# Editing a minibinder against CheW

The starting design was a 65-residue minibinder with a helix, three strands and a second helix. It had no reliably predicted position on its target, the chemotaxis protein CheW from Campylobacterales (the sequence used may cover only one domain).

Target sequence: MEQNTLQSRRERYLTFYLGEEQYGIAIDRIKEIIAMMKVTHVPKTPEYIKGVINLRGSIIPVVDTRLRFGMETRESDMNTTIVIVEVDKVNIGFIVDRVEEVASIDSANLSEPPKFGNNIDTDFICSMAQMEENVVMILDVLKLFEADELISLEQIQKTQTQTGE

Starting design: MYTKEEFEKNQEFLEKMYEENFKDDPDVIMFGPDPRIPGVFFILFKNGDKEKLSADEFYKKYYEQ

Predicted starting complex, target first:
């Protein structure tokens, strides 16, 4: 008989890299992981919104996670991956440099995220997981986007869907 | 190693293999070529399990009975 009221809880995270740093998103948020594919540009969007993809008839807005975090992009290669994440009621494709694994992390190994002195907004990092040989920054995907950003992403999805059957 | 052209051709094949074997499997979140080992495919499961299979092993497991 399993209880989530026990002393520690183990949750699973998809881990991936942006540059040389490792990040994690709760596996429950992950819908699918696909190789990088051609993204159809949508005009009048912020630079980090690369456009949309058509995945088996579903129109999915795609963001460059490196640009969203204020990082420089890297040229796509065989490791470059789109992680499809459910954020509220929108499926959003996150471009990442590579996917690492699905890791089971004990809540006792989660700590407060580090404070950076560079004034970059990091509210979307909710915790830090200390693994034996590395550190994983756990993301709160609901905090990655402001409400108006989510509305914009939803509108992009709806507009592209309404014009096609 | 894969060239960009080889990667693009393989994507159509991989999508068909995914449609045939994994689209209705709720435990599989990724299927694709191993970027470091040519001719090897991997499957990533929600529980963290991974399978790495040569083309022959994949065929035997998913297409033979």
């Amino acid at each position: 008989m399993e209880q989530n009221t026990l002393q520690s809880r183990r949750e699973r995270y998809l881990t991936f890299y942006l540059g040389e740093e490792q990040y994690g998103i709760a596996i429950d948020r992950i819908k699918e992981i696909i190789a990088m594919m051609k993204v159809t540009h949508v005009p009048k969007t912020p630079e980090y919104i690369k456009g949309v993809i058509n995945l088996r008839g579903s129109i999915i807005p795609v963001v460059d996670t490196r640009l969203r975090f204020g990082m420089e992009t890297r040229e796509s290669d065989m490791n470059t991956t789109i992680v499809i994440v459910e954020v509220d009621k929108v499926n959003i494709g996150f471009i990442v440099d590579r996917v690492e694994e699905v890791a089971s992390i004990d809540s006792a190994n989660l700590s407060e995220p580090p404070k950076f002195g560079n004034n970059i907004d990091t509210d979307f990092i909710c915790s830090m997981a200390q693994m034996e040989e590395n550190v994983v920054m756990i993301l709160d995907v609901l905090k990655l986007f402001e409400a108006d950003e989510l509305i914009s992403l939803e509108q992009i999805q709806k507009t592209q869907t309404q014009t096609g059957e | 190693m894969y060239t960009k052209e080889e990667f693009e051709k393989n994507q159509e094949f991989l999508e068909k293999m995914y449609e045939e074997n994994f689209k209705d499997d709720p435990d599989v979140i990724m299927f694709g070529p191993d970027p470091r080992i040519p001719g090897v495919f991997f499957i990533l499961f929600k529980n963290g399990d991974k399978e790495k299979l040569s083309a022959d092993e994949f065929y035997k497991k998913y297409y033979e009975q």

All structures and binding effects described here were computed, and none was measured in an experiment. Each mutant was compared with the parent sequence, meaning the best design up to that point, and its edits were carried forward only if it improved on that parent. All edits were made in the binder.

## Tyrosine 18 to lysine

Changing tyrosine 18 to lysine in the first helix gave a poorer predicted binder. An aromatic ring became a flexible, positively charged chain, but neither design had a dependable placement on CheW, so contacts could not explain the difference.

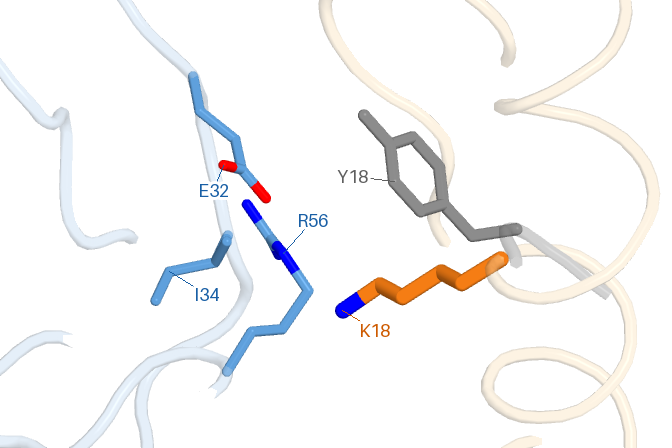
Tyrosine 18 to lysine, with the old side chain in gray, the new one in orange, and target Glu32, Ile34 and Arg56 in blue. In every panel, a dashed line is a polar contact in that particular model; some don't hold up in repeat predictions, and the text doesn't count them.

## Tyrosine 18 to glutamate and lysine 46 to isoleucine

Tyrosine 18 to glutamate, combined with lysine 46 to isoleucine in a loop, had a negative predicted effect. The pair made the binder more negatively charged, and its position stayed uncertain. Neither edit could be blamed individually.

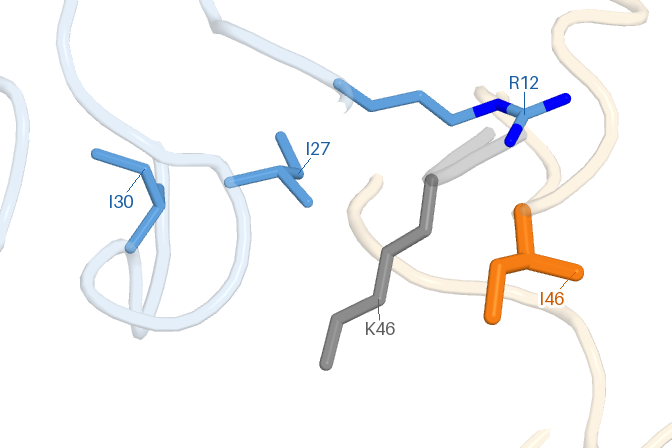
Lysine 46 to isoleucine, with target Arg12, Ile27 and Ile30.

## Glutamate 19 to aspartate and isoleucine 29 to histidine

Together, glutamate 19 to aspartate and isoleucine 29 to histidine were predicted to destabilize the complex. One edit shortened an acidic side chain in the first helix, and the other put a polar ring at a hydrophobic position in the first strand. No trustworthy contacts were available to suggest which mattered.

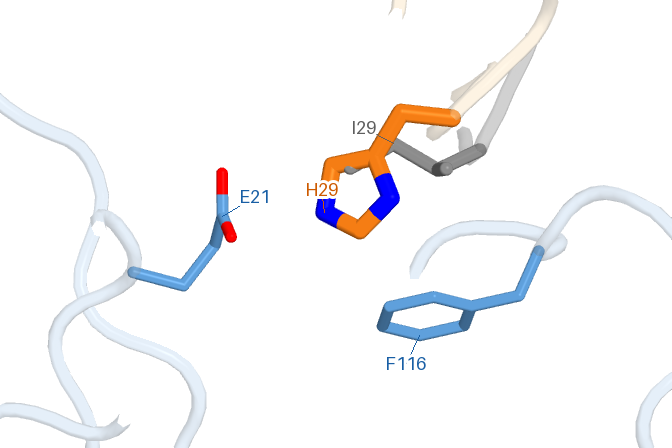
Isoleucine 29 to histidine, with the old binder overlaid on the new pose and target Glu21 and Phe116 drawn.

## Lysine 50 to arginine

The mutant with lysine 50 changed to arginine was a poorer predicted binder. This third-strand edit kept the positive charge but spread it over a broader group. With the binding mode unresolved, the cause remained unclear.

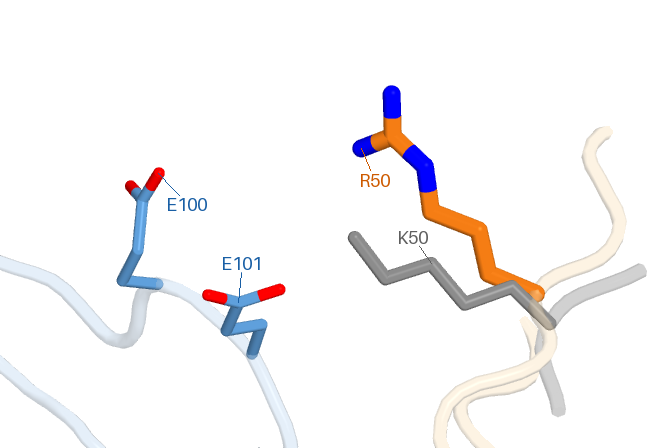
Lysine 50 to arginine, with target Glu100 and Glu101.

## Leucine 44 to tryptophan and asparagine 47 to glutamate

For leucine 44 to tryptophan with asparagine 47 to glutamate, the predicted effect was negative. The edits added bulk to the second strand and a negative charge to the following loop, and no well-defined interface emerged to account for the result.

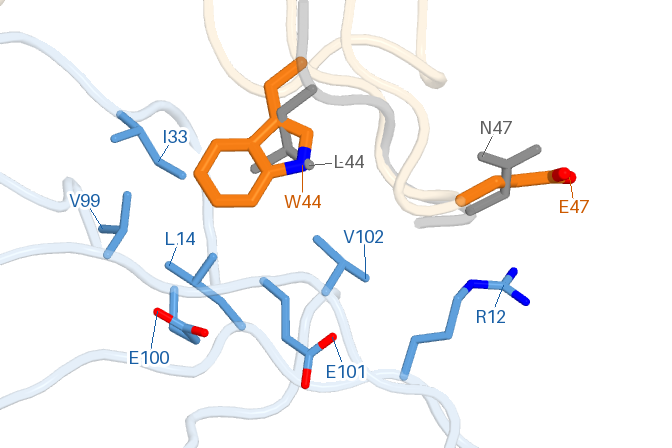
Leucine 44 to tryptophan and asparagine 47 to glutamate, with target Arg12, Leu14, Ile33, Val99, Glu100, Glu101 and Val102.

## Tyrosine 2 to threonine and asparagine 47 to tyrosine

Pairing tyrosine 2 to threonine with asparagine 47 to tyrosine produced a poorer predicted binder. One loop lost an aromatic ring and another gained one. Their effects could not be separated, and the docking remained doubtful.

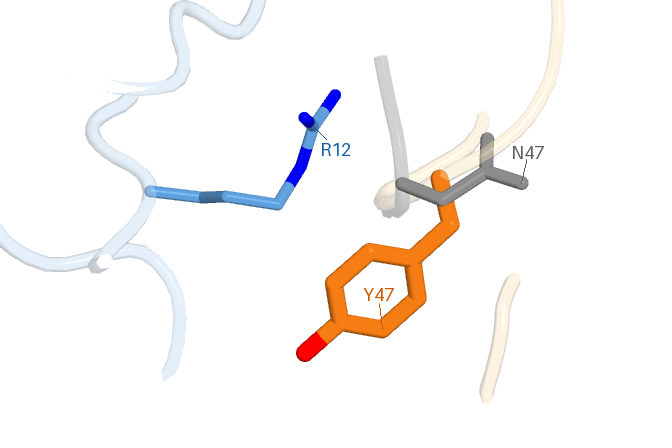
Asparagine 47 to tyrosine, with target Arg12.

## Glutamate 15 to lysine and glycine 48 to threonine

Glutamate 15 to lysine plus glycine 48 to threonine was predicted to destabilize the complex. The former reversed a charge on the first helix, while the latter placed a branched side chain at a flexible position in the third strand. Again there were no reliable contacts to interpret.

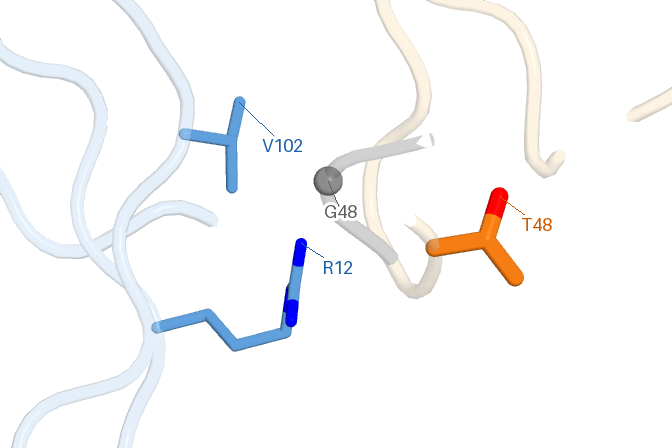
Glycine 48 to threonine, with target Arg12 and Val102.

## Methionine 30 to aspartate

Changing methionine 30 to aspartate in the first strand had a negative predicted effect. Aspartate is short, charged and generally ill suited to strands, which may have contributed, though the binder's placement was too uncertain to say more. The starting design was still the parent sequence.

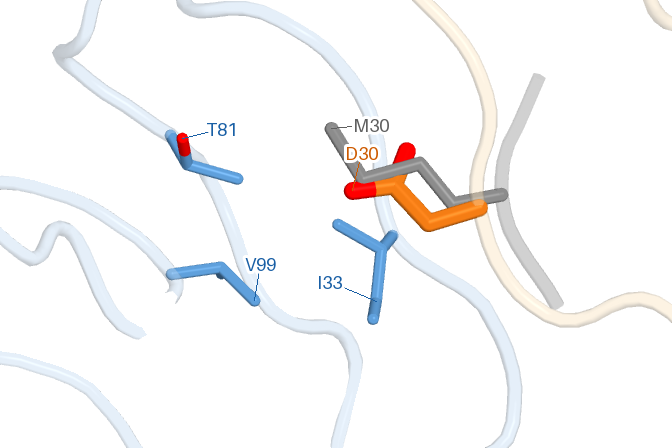
Methionine 30 to aspartate, with target Ile33, Thr81 and Val99.

## Phenylalanine 42 to arginine

Phenylalanine 42 to arginine, in the second strand, gave a far better predicted binder. The design now took up a defined position, with Arg42 hydrogen bonding to the backbone of target Val99 and Glu100.

Phenylalanine has no side-chain hydrogen bond donor, whereas arginine has both the reach and the donors to engage exposed carbonyls along a strand. That probably helped anchor the binder, and the positive charge may also have suited this acidic stretch of CheW. The mutant became the parent sequence.

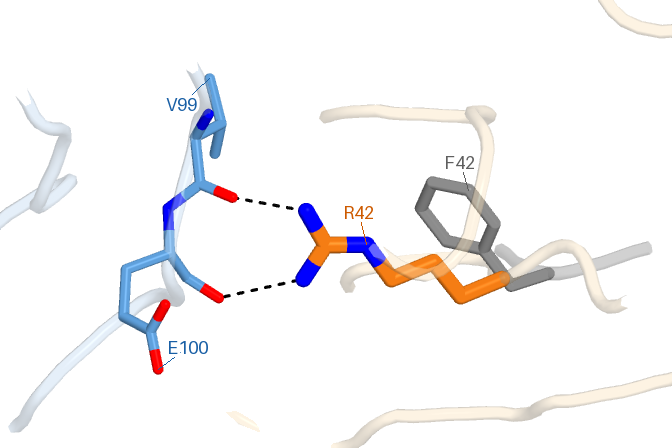
Phenylalanine 42 to arginine, with target Val99 and Glu100.

## Phenylalanine 7 to glutamine

The predicted effect of phenylalanine 7 to glutamine was roughly neutral. Neither side chain made lasting contact with CheW from this first-helix position. Elsewhere, binder Glu15 gained a salt bridge with target Arg56, and binder Gln11 lost its hydrogen bond to the backbone of target Met36. These changes may have offset each other, and the parent sequence was retained.

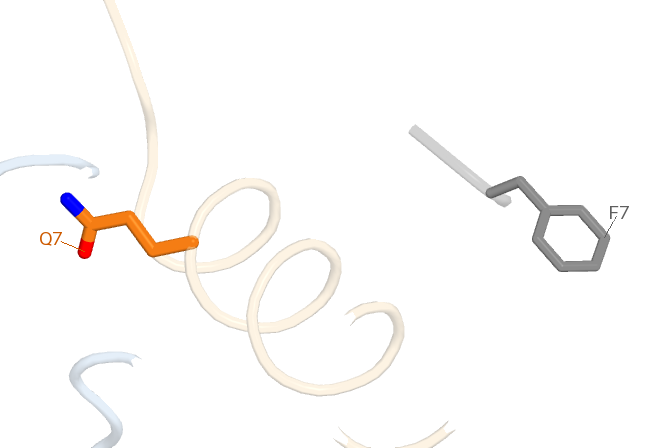
Phenylalanine 7 to glutamine, with the old binder overlaid on the new pose and no target residue near enough to draw.

## Asparagine 47 to lysine

Asparagine 47 to lysine was predicted to destabilize the complex greatly. In the parent sequence this loop residue only grazed target Arg12, yet the mutant no longer docked in a definite way.

Repulsion between lysine and that arginine was possible, but would not explain the earlier glutamate and tyrosine mutants, although both carried a second edit. An inference consistent with all three was that asparagine helped shape the loop, as it often does in turns.

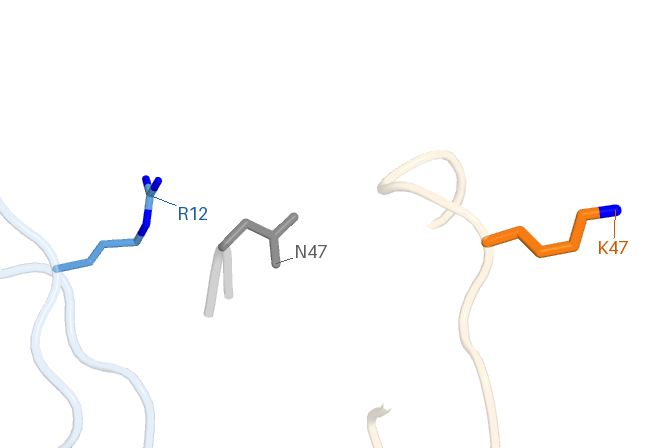
Asparagine 47 to lysine, with the mutant overlaid on the earlier design's pose and target Arg12 drawn.

## Phenylalanine 7 to glutamine and glutamate 15 to asparagine

Combining phenylalanine 7 to glutamine with glutamate 15 to asparagine had a large positive predicted effect. Neither of the old first-helix residues had held a persistent contact. Now Gln7 hydrogen bonded to the backbone of target Ser76 and rested against target Asp77 and Met78, while Asn15 lay against target Ala35 and hydrogen bonded to its backbone. Binder Gln11 switched its hydrogen bond from the backbone of target Met36 to that of Asp77, and also met target Met78.

Neutral amides can both donate and accept hydrogen bonds, which plausibly suited this exposed backbone. Because Gln7 alone had made little difference, the gain required Asn15, but whether Asn15 would have sufficed alone was not tested. Both edits joined Arg42 in the parent sequence.

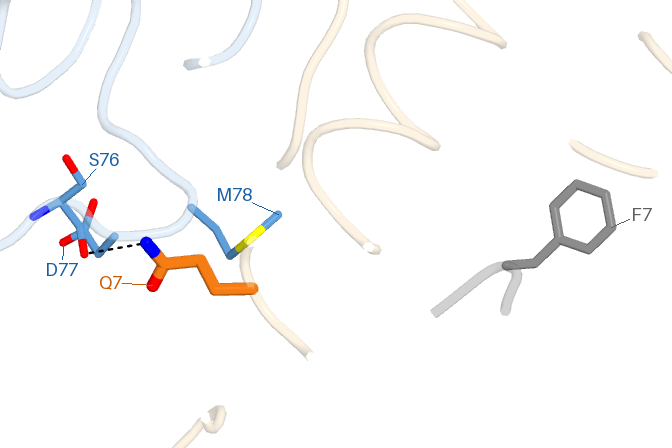
Phenylalanine 7 to glutamine, with the old binder overlaid on the new pose and target Ser76, Asp77 and Met78 drawn.

## Tyrosine 18 to threonine

With tyrosine 18 changed to threonine, the design was a far poorer predicted binder. Tyr18 had lain across target Glu32 and Ile34. Thr18 kept the Ile34 contact and made a backbone hydrogen bond to target Arg56. Binder Asn21 also engaged Arg56, and the backbones of binder Ile29 and target Ile33 became hydrogen bonded.

However, binder Gln7 lost its contacts with target Ser76 and Asp77, and binder Gln11 lost its bond to Asp77. The large ring may have kept the helix correctly seated, a reading compatible with the earlier lysine and glutamate mutants.

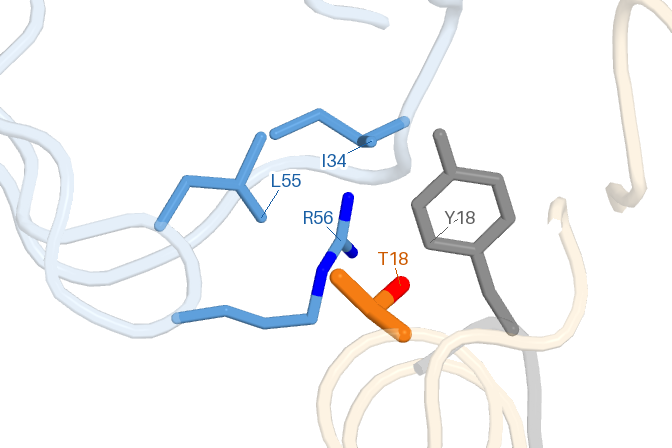
Tyrosine 18 to threonine, with the old binder overlaid on the new pose and target Ile34, Leu55 and Arg56 drawn.

## Isoleucine 29 to serine

The predicted effect of isoleucine 29 to serine was strongly negative. From the first strand, Ile29 had nestled against target Ile27, Ile30 and Ile33, whereas the mutant could not be placed reliably. Small, polar serine probably failed to cover this hydrophobic patch. The earlier histidine mutant agreed with a preference for a nonpolar side chain, though it did not isolate the position.

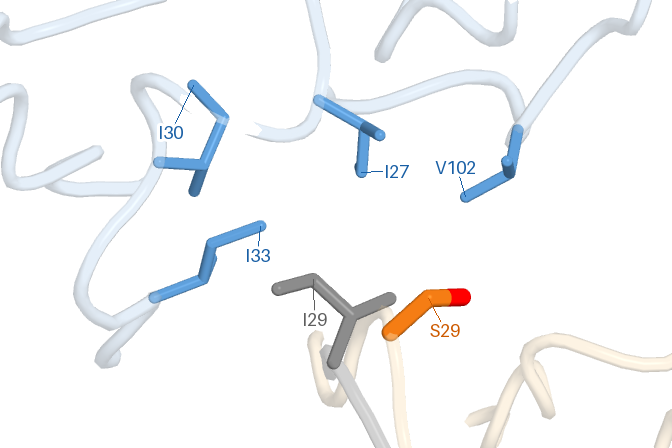
Isoleucine 29 to serine, with the mutant overlaid on the earlier design's pose and target Ile27, Ile30, Ile33 and Val102 drawn.

## Arginine 42 to tyrosine

Arginine 42 to tyrosine was predicted to destabilize the complex severely. Tyr42 still hydrogen bonded to the backbone of target Glu100, but no longer to Val99. Binder Leu44 gained contact with target Val102, while binder Ile29 lost touch with target Ile27. Like the original phenylalanine, tyrosine lacked arginine's charge and broad array of donors, and its hydroxyl appeared to be only a partial substitute.

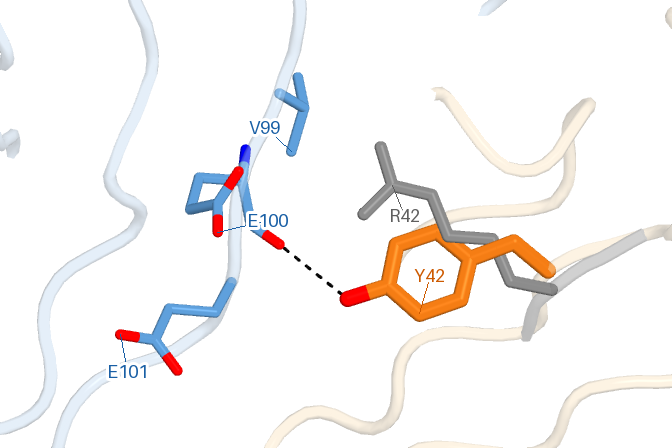
Arginine 42 to tyrosine, with target Val99, Glu100 and Glu101.

## Aspartate 56 to glutamate

Aspartate 56 to glutamate left predicted binding essentially unchanged. Neither acid made sustained contact with CheW from the second helix, which probably explained the tolerance. Binder Tyr18 gained a hydrogen bond to target Glu32 without evident benefit, and the edit was not kept.

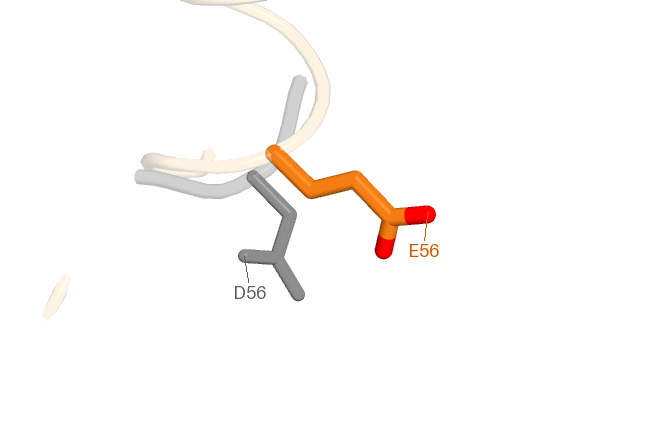
Aspartate 56 to glutamate, with no target residue near enough to draw.

## The final design

The best design overall carried phenylalanine 7 to glutamine, glutamate 15 to asparagine and phenylalanine 42 to arginine. It was a far better predicted binder than the start, and its interface was modelled with confidence.

Final sequence: MYTKEEQEKNQEFLNKMYEENFKDDPDVIMFGPDPRIPGVFRILFKNGDKEKLSADEFYKKYYEQ

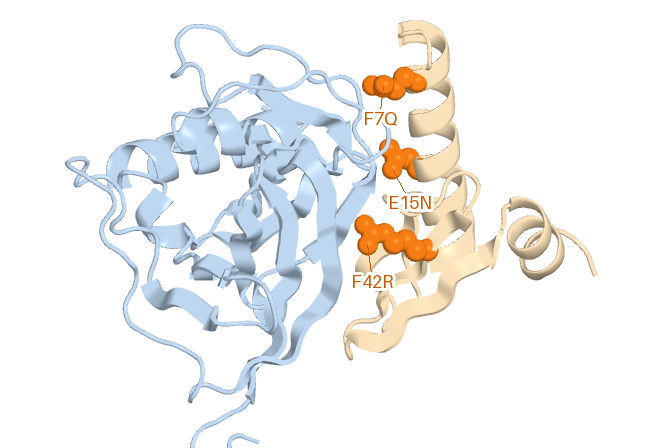
The whole final complex, with the target in pale blue, the binder in pale orange and the side chains that differ from the start as orange spheres.

## What CheW wants from a binder

The predictions favored side chains that hydrogen bond to the target's backbone: arginine at binder position 42 for target Val99 and Glu100, and amides at positions 7, 11 and 15 for target Ser76, Asp77 and Ala35, respectively.

They also favored substantial packing, with isoleucine at binder position 29 on the target's isoleucine patch and tyrosine at position 18 over target Glu32 and Ile34. In the final model, binder Met30 covered target Ile33 and Val99, while binder Tyr2, Asn10, Leu14 and Pro33 helped surround target Met78. Salt bridges joined binder Glu19, Arg36 and Lys50 to target Arg56, Glu100 and Glu101, respectively, although their individual value was not established, and Glu19 and Arg36 also sat near like charges.

The predictions argued against phenylalanine or tyrosine at binder position 42, small or charged replacements at 18, polar residues at 29, aspartate at 30 and lysine at 47.